# Side-chain replacements in a minibinder against a ribonuclease P protein

The target was the ribonuclease P protein component from Planctomycetaceae.

Target sequence: MNADNTPLPRTFPRECRMKTPAEFQRAYARKQRAGDRNLLIFCTPNGMTISRIGLSVSKKNGNAVCRNRKKRLLREAFRLTRHKLPIGFDYILIPRVDVQSTLEDYRKSLKYLTKKLARREAASNHQAATEQKTGQQP

Starting binder: ESEFERLKRMDLNQLSPDEGMDMFVQLIQLMMELAKARGGDEPEDDSEEMQEMHSFTQFLISVMFARGINLFDDDEEEQ

Computed backbone of the complex, before any changes:
Amino acid sequence: MNADNTPLPRTFPRECRMKTPAEFQRAYARKQRAGDRNLLIFCTPNGMTISRIGLSVSKKNGNAVCRNRKKRLLREAFRLTRHKLPIGFDYILIPRVDVQSTLEDYRKSLKYLTKKLARREAASNHQAATEQKTGQQP
Amino acid sequence: ESEFERLKRMDLNQLSPDEGMDMFVQLIQLMMELAKARGGDEPEDDSEEMQEMHSFTQFLISVMFARGINLFDDDEEEQ
């Protein structure tokens, strides 16, 4: 029951969940954040071969039914999209208060915002590497 | 009085878990609004106001952590 025959989970995989206050603190302290009208994301590299999410859903998003819907949509959006997102990051996801977002809205926001954050990280690394390409002249 | 000044008067040791999460989200939204209002070419952490909001938010997180209060929604138990 391993290798290529591992059963797919019926729900959001537990290994993709951020869990501890220390993990929360580390992600927030990195100051890597982006947002749009649906979603705010904080991120930090996690040193792993997967990306994980943690959700912070304010009581101002509505009653328990409304908040649970937003949590389910965010987890589903991540599950459906995770193979297209940058790997090796922990993401804190904060849905915007008073915005009625659909599953597709969250999927688009996840893709857009995480790629934006990853491009910032990649550009920094690439910039350092490409400085050597300008000519030395013979 | 600004919303941030009101939040600073809250006793963080008396916040319920829900109140702590609400305050965190509210602080993040205030910081995003401040950054948008300043709209320039300034780095996002260069203003004294922004730095103070960030520091207070870190303090909130630390107080909640010391109290054993998680700011994640981690009630994903399926039955």

All structures and binding outcomes were computed, not measured.

## 1. F24L and E78R

For F24L with E78R, predicted binding was far lower than for the starting binder, the initial working design, and no reliable pose emerged. In helix 2, binder Phe24 had rested against target Phe24, Tyr28, Ser56 and Ile94, whereas binder Glu78 only grazed target Thr11. Leucine may have underfilled the aromatic patch, though neither replacement was tested alone.

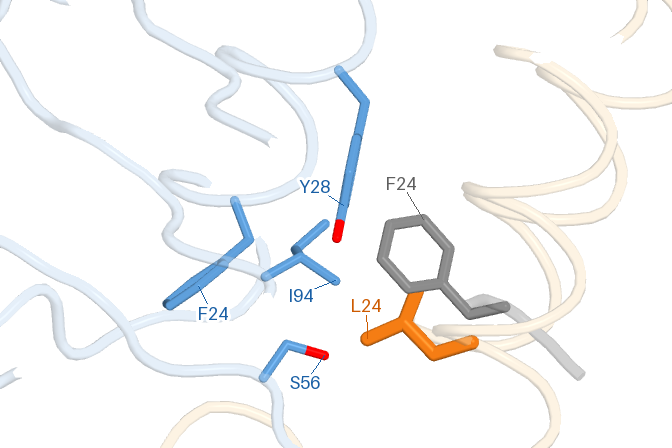
F24L beside target Phe24, Tyr28, Ser56 and Ile94, with the old side chain gray, the new one orange and target residues blue. Only one of the repeated predictions is pictured each time, with dashes for its possible hydrogen bonds; the discussion ignores those that don't recur across predictions.

## 2. F65L and E76L

The F65L/E76L mutant was expected to bind less tightly than the working design. Binder Phe65, in helix 3, had covered target Pro21, and Glu76, in the binder's tail, had formed a salt bridge with target Arg75. The mutant could not be placed confidently; losing the ring or the charge could explain the decline.

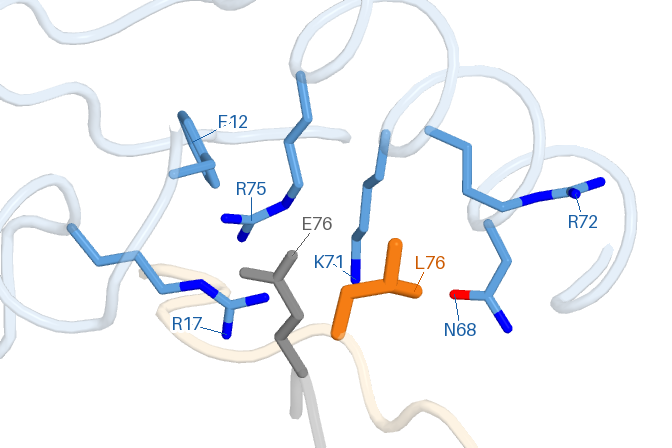
E76L near target Lys71, Arg72 and Arg75.

## 3. D73G and D75E

Carrying D73G and D75E, the modelled complex appeared less stable, and its geometry was uncertain. Binder Asp73 had hydrogen-bonded to the backbone of target Leu55 and Val57, while binder Asp75 paired with target Lys71. Glycine removes a side chain and adds flexibility, which may have loosened this anchor.

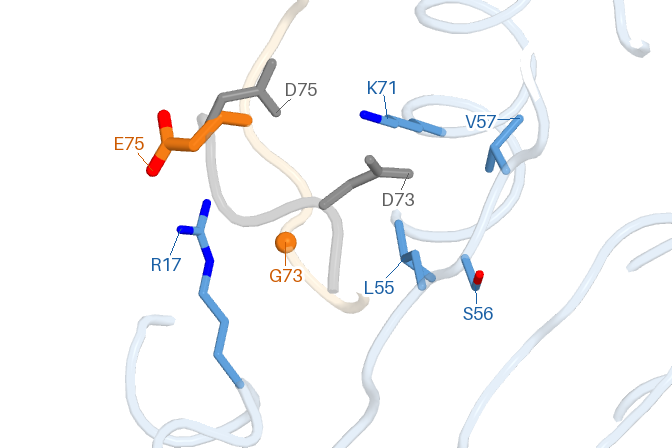
D73G and D75E near target Leu55, Val57 and Lys71.

## 4. D75E and E76Q

The D75E/E76Q mutant seemed, in prediction, to bind less strongly, again without a dependable pose. Lengthening binder Asp75 and neutralizing Glu76 may have disturbed their respective salt bridges to target Lys71 and Arg75. D75E was never tested alone, so its share remained unknown.

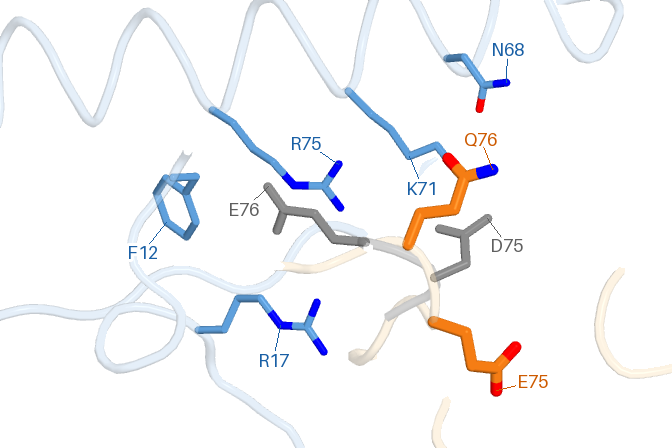
E76Q and D75E, laid onto the earlier design's pose, near target Lys71 and Arg75.

## 5. M50Y and E78L

M50Y and E78L yielded a looser predicted binder with no well-defined placement. Binder Met50, in helix 3, had only brushed target Arg33, and the tail's Glu78 was similarly peripheral. These sparse contacts did not explain the result.

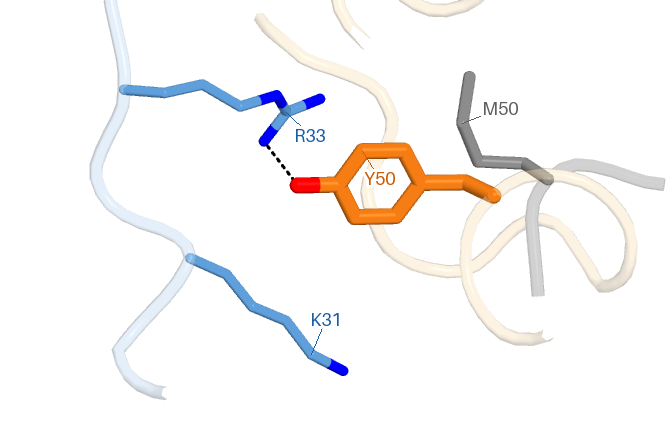
M50Y near target Lys31 and Arg33.

## 6. H54Y and D74Y

The pairing of H54Y and D74Y was predicted to impair binding and left the pose unresolved. Binder His54, in helix 3, had hydrogen-bonded to target Tyr28 and lain against Lys31; the tail's Asp74 scarcely reached target Arg17. Tyrosine may have fitted the histidine's site poorly, although the lost acid could also have mattered.

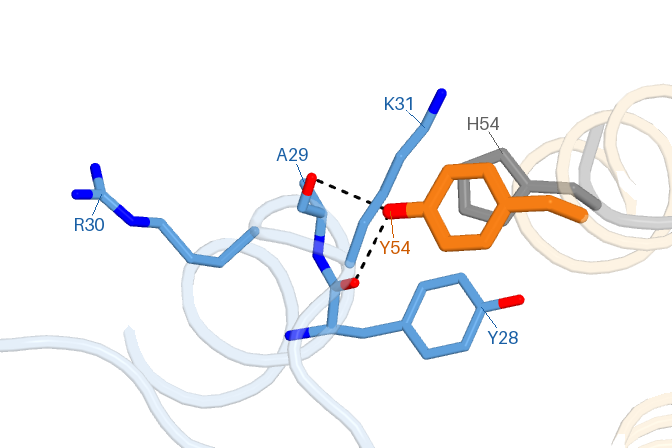
H54Y near target Tyr28, Ala29 and Lys31.

## 7. M21K and I61M

For M21K with I61M, predicted binding was higher, and this mutant became the working design. In helix 2, binder Lys21 touched target Ser58, where methionine had met Ser56 and Val57. In helix 3, binder Met61 kept the isoleucine's contacts with target Phe24, Gln25 and Tyr28.

Binder Phe72 gained packing against target Leu55 and Ser56, while binder Phe24 lost its aromatic neighbors. Flexible methionine may have let the interface settle differently, but neither replacement could be credited separately.

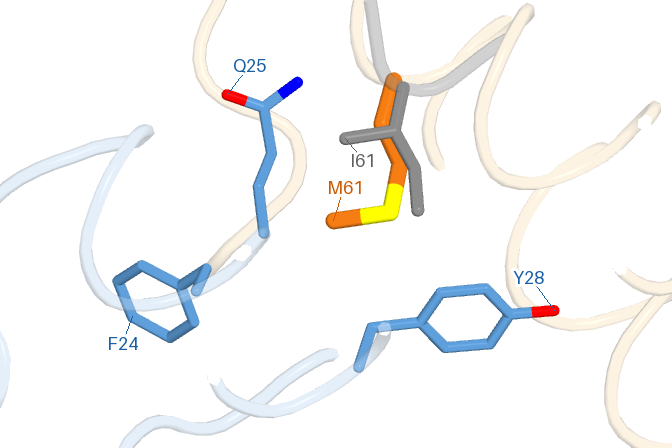
I61M beside target Phe24, Gln25 and Tyr28.

## 8. M32F, E42D and P43G

The M32F/E42D/P43G mutant was expected to bind more tightly and was carried forward. In helix 2, binder Met32 had touched only target Leu40; phenylalanine also reached Arg33, Ala34, Gly35 and Phe42. In the following loop, binder Glu42 had made only glancing contact, whereas Asp42 hydrogen-bonded to target Arg33 and Gly35 and formed a salt bridge with Arg120.

Binder Asp41 also gained a salt bridge to target Lys116. Gly43 contributed little contact, but may have freed the binder loop to approach. Broader packing and better charge pairing plausibly acted together.

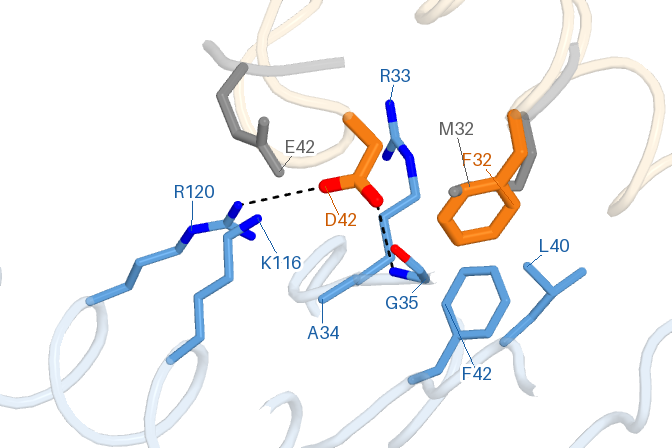
M32F and E42D among target Arg33, Gly35, Leu40, Phe42 and Arg120.

## 9. D22S and E77R

With D22S and E77R, the predicted complex appeared less stable than the working design. Binder Asp22, in helix 2, had hydrogen-bonded to the backbone of target Lys59, which serine only skimmed. Binder position 77 had no persistent partner either way. Both replacements removed negative charge, probably a disadvantage against this basic target.

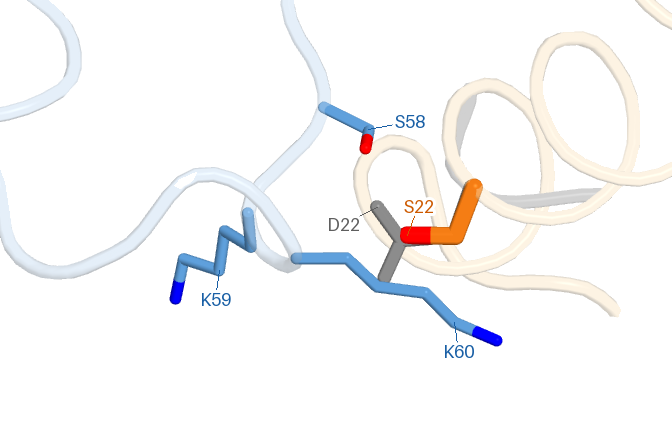
D22S near target Ser58, Lys59 and Lys60.

## 10. I28M, Q29K and H54N

The I28M/Q29K/H54N mutant seemed to bind much less strongly in the model. In helix 2, binder Met28 lost the isoleucine's contact with target Leu40, and Lys29 lost the glutamine's hydrogen bond to the backbone of target Val97. Binder Asn54 hydrogen-bonded to target Tyr28 and Arg33 but lacked the histidine's packing. Any of these losses could have contributed.

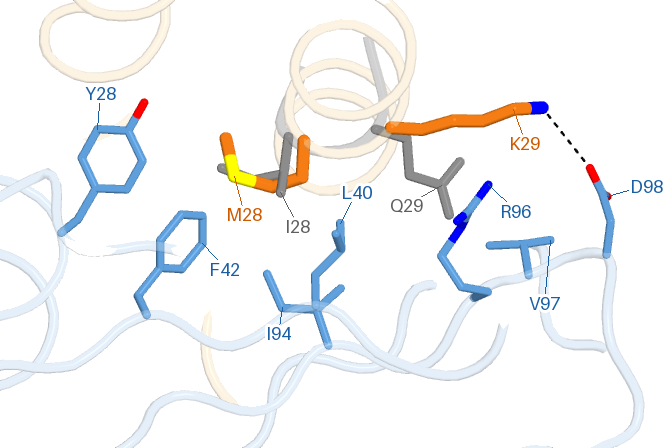
I28M and Q29K near target Leu40, Phe42, Ile94 and Val97.

## 11. F72T and D73Y

F72T and D73Y gave a far looser predicted binder. In the tail, binder Phe72 had nestled against target Phe24, Leu55, Ser56 and Ile92; the smaller threonine reached only Phe24 and Gly54. Binder Tyr73 kept the backbone pairing with target Leu55 but lost the Val57 hydrogen bond and Lys71 salt bridge. Backbone pairing alone was apparently insufficient to anchor the tail firmly.

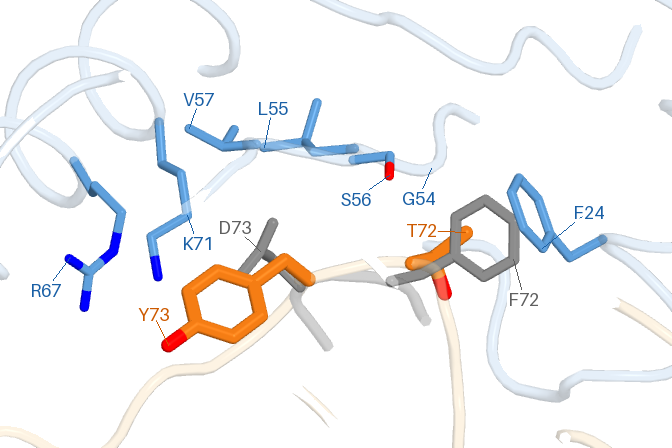
F72T and D73Y near target Phe24, Leu55, Val57 and Lys71.

## 12. Q29R and F32L

Together, Q29R and F32L were predicted to impair binding severely. Binder Arg29 lost the hydrogen bond to target Val97 and brought positive charge near target Arg96. Binder Leu32 retained target Arg33, Ala34 and Leu40 but fell short of Gly35 and Phe42. Like the earlier methionine, leucine seemed to cover this surface less well than a ring.

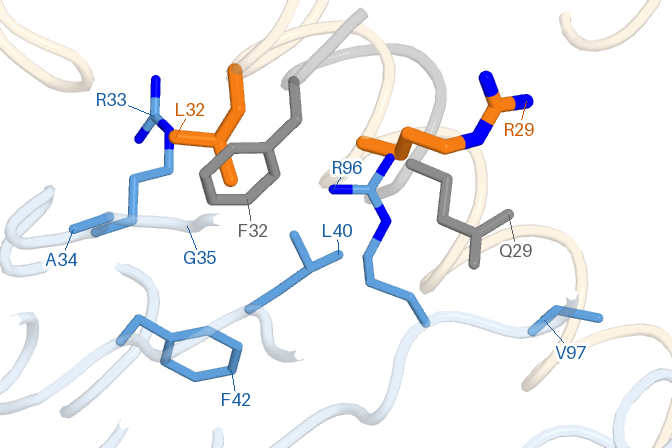
F32L and Q29R near target Gly35, Phe42, Arg96 and Val97.

## 13. D41Y and D74Y

For D41Y with D74Y, computed binding was lower. Binder Tyr41 lay against target Lys116 but gave up the aspartate's salt bridges to Lys116 and Arg120. Binder Tyr74 added contacts with target Lys19, Phe24 and Arg75, which apparently did not offset the removal of two acids.

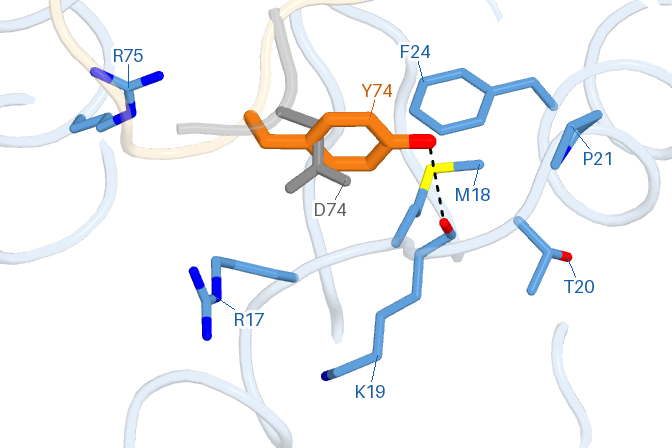
D74Y near target Lys19, Phe24 and Arg75.

## 14. I28V and Q29E

The I28V/Q29E mutant was expected to bind more tightly and became the working design. Binder Val28 kept target Phe42 and Ile94 while releasing Tyr28 and Leu40, and binder Phe24 regained target Tyr28. Binder Glu29 preserved the hydrogen bond to target Val97. Its charge may have suited nearby target Arg96, although they formed no salt bridge and the two replacements were not separated.

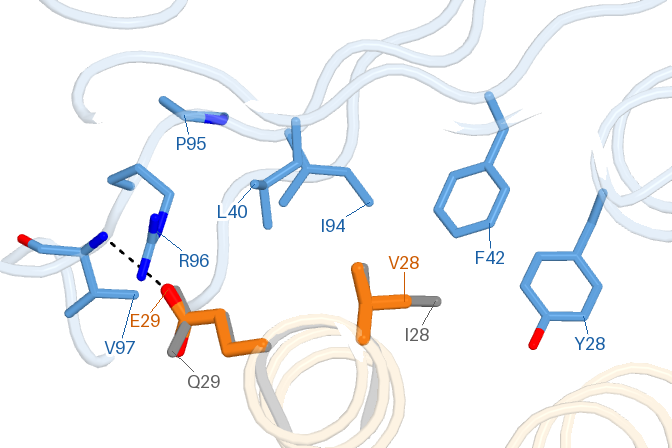
I28V and Q29E near target Phe42, Ile94, Arg96 and Val97.

## 15. S16T and L71P

Carrying S16T and L71P, the modelled complex appeared less stable. Binder loop position 16 made no lasting contact, and Pro71 kept the leucine's backbone hydrogen bond to target Ser56. Binder Val25 lost its contact with target Ser56. Proline may have constrained the tail, but the contacts offered no clear explanation.

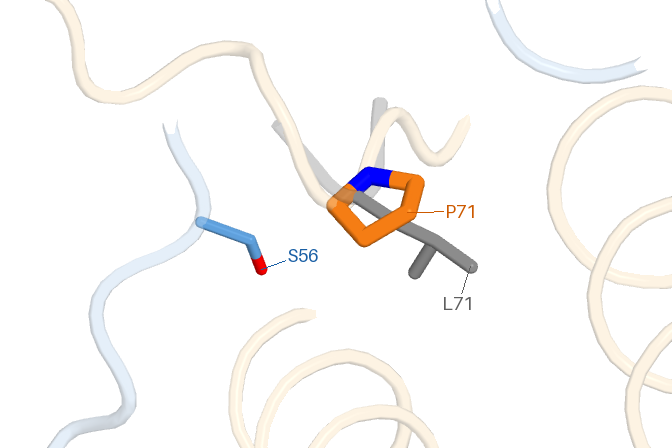
L71P beside target Ser56.

## 16. E29L and Q79F

The E29L/Q79F mutant seemed to bind less strongly in prediction. Binder Leu29 traded the hydrogen bond to target Val97 for packing against Leu40 and Arg96, while the binder's terminal residue stayed unengaged. Like lysine and arginine, leucine lacks a side-chain hydrogen-bond acceptor, which may explain why all three appeared in poorer mutants.

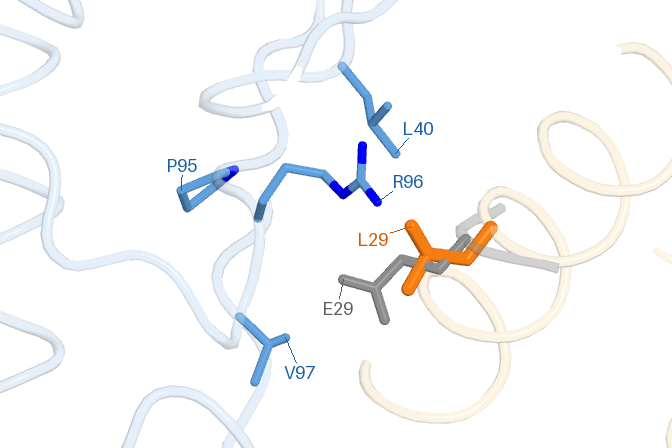
E29L near target Leu40, Arg96 and Val97.

## Final design

The best design, mutant 14, combined M21K, I28V, Q29E, M32F, E42D, P43G and I61M. It was predicted to bind far better than the starting binder, with a confidently modelled interface.

Final sequence: ESEFERLKRMDLNQLSPDEGKDMFVQLVELMFELAKARGGDDGEDDSEEMQEMHSFTQFLMSVMFARGINLFDDDEEEQ

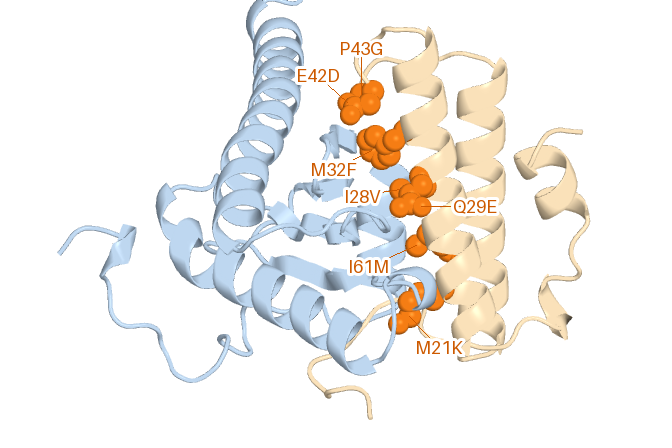
The final complex, with the target pale blue, the binder pale orange and side chains that differ from the start as orange spheres.

## What the predictions favor

The predictions favored a hydrophobic core bordered by acids, although replacements were always tested in groups. In the binder, Phe24, Val25 and a compact Val28 covered target Ile94 and its surroundings, Phe32 spanned target Arg33 to Gly35, Leu40 and Phe42, and Phe72 lay against target Phe24 and Ile92. Binder His54, Met61 and Phe65 lined the target helix from Pro21 to Ala29.

At the edges, the models preferred a hydrogen-bond acceptor such as glutamate at binder position 29, facing the backbone of target Val97. They also favored binder Asp22 at target Lys59, Asp41 and Asp42 at target Lys116 and Arg120, and Asp73 at target Leu55, Val57 and Lys71.

The predictions argued against shrinking the binder's interface phenylalanines, replacing His54 with tyrosine or asparagine, putting a basic or hydrophobic residue at position 29, and stripping acids from the loop or tail, even where a bulkier residue added contacts.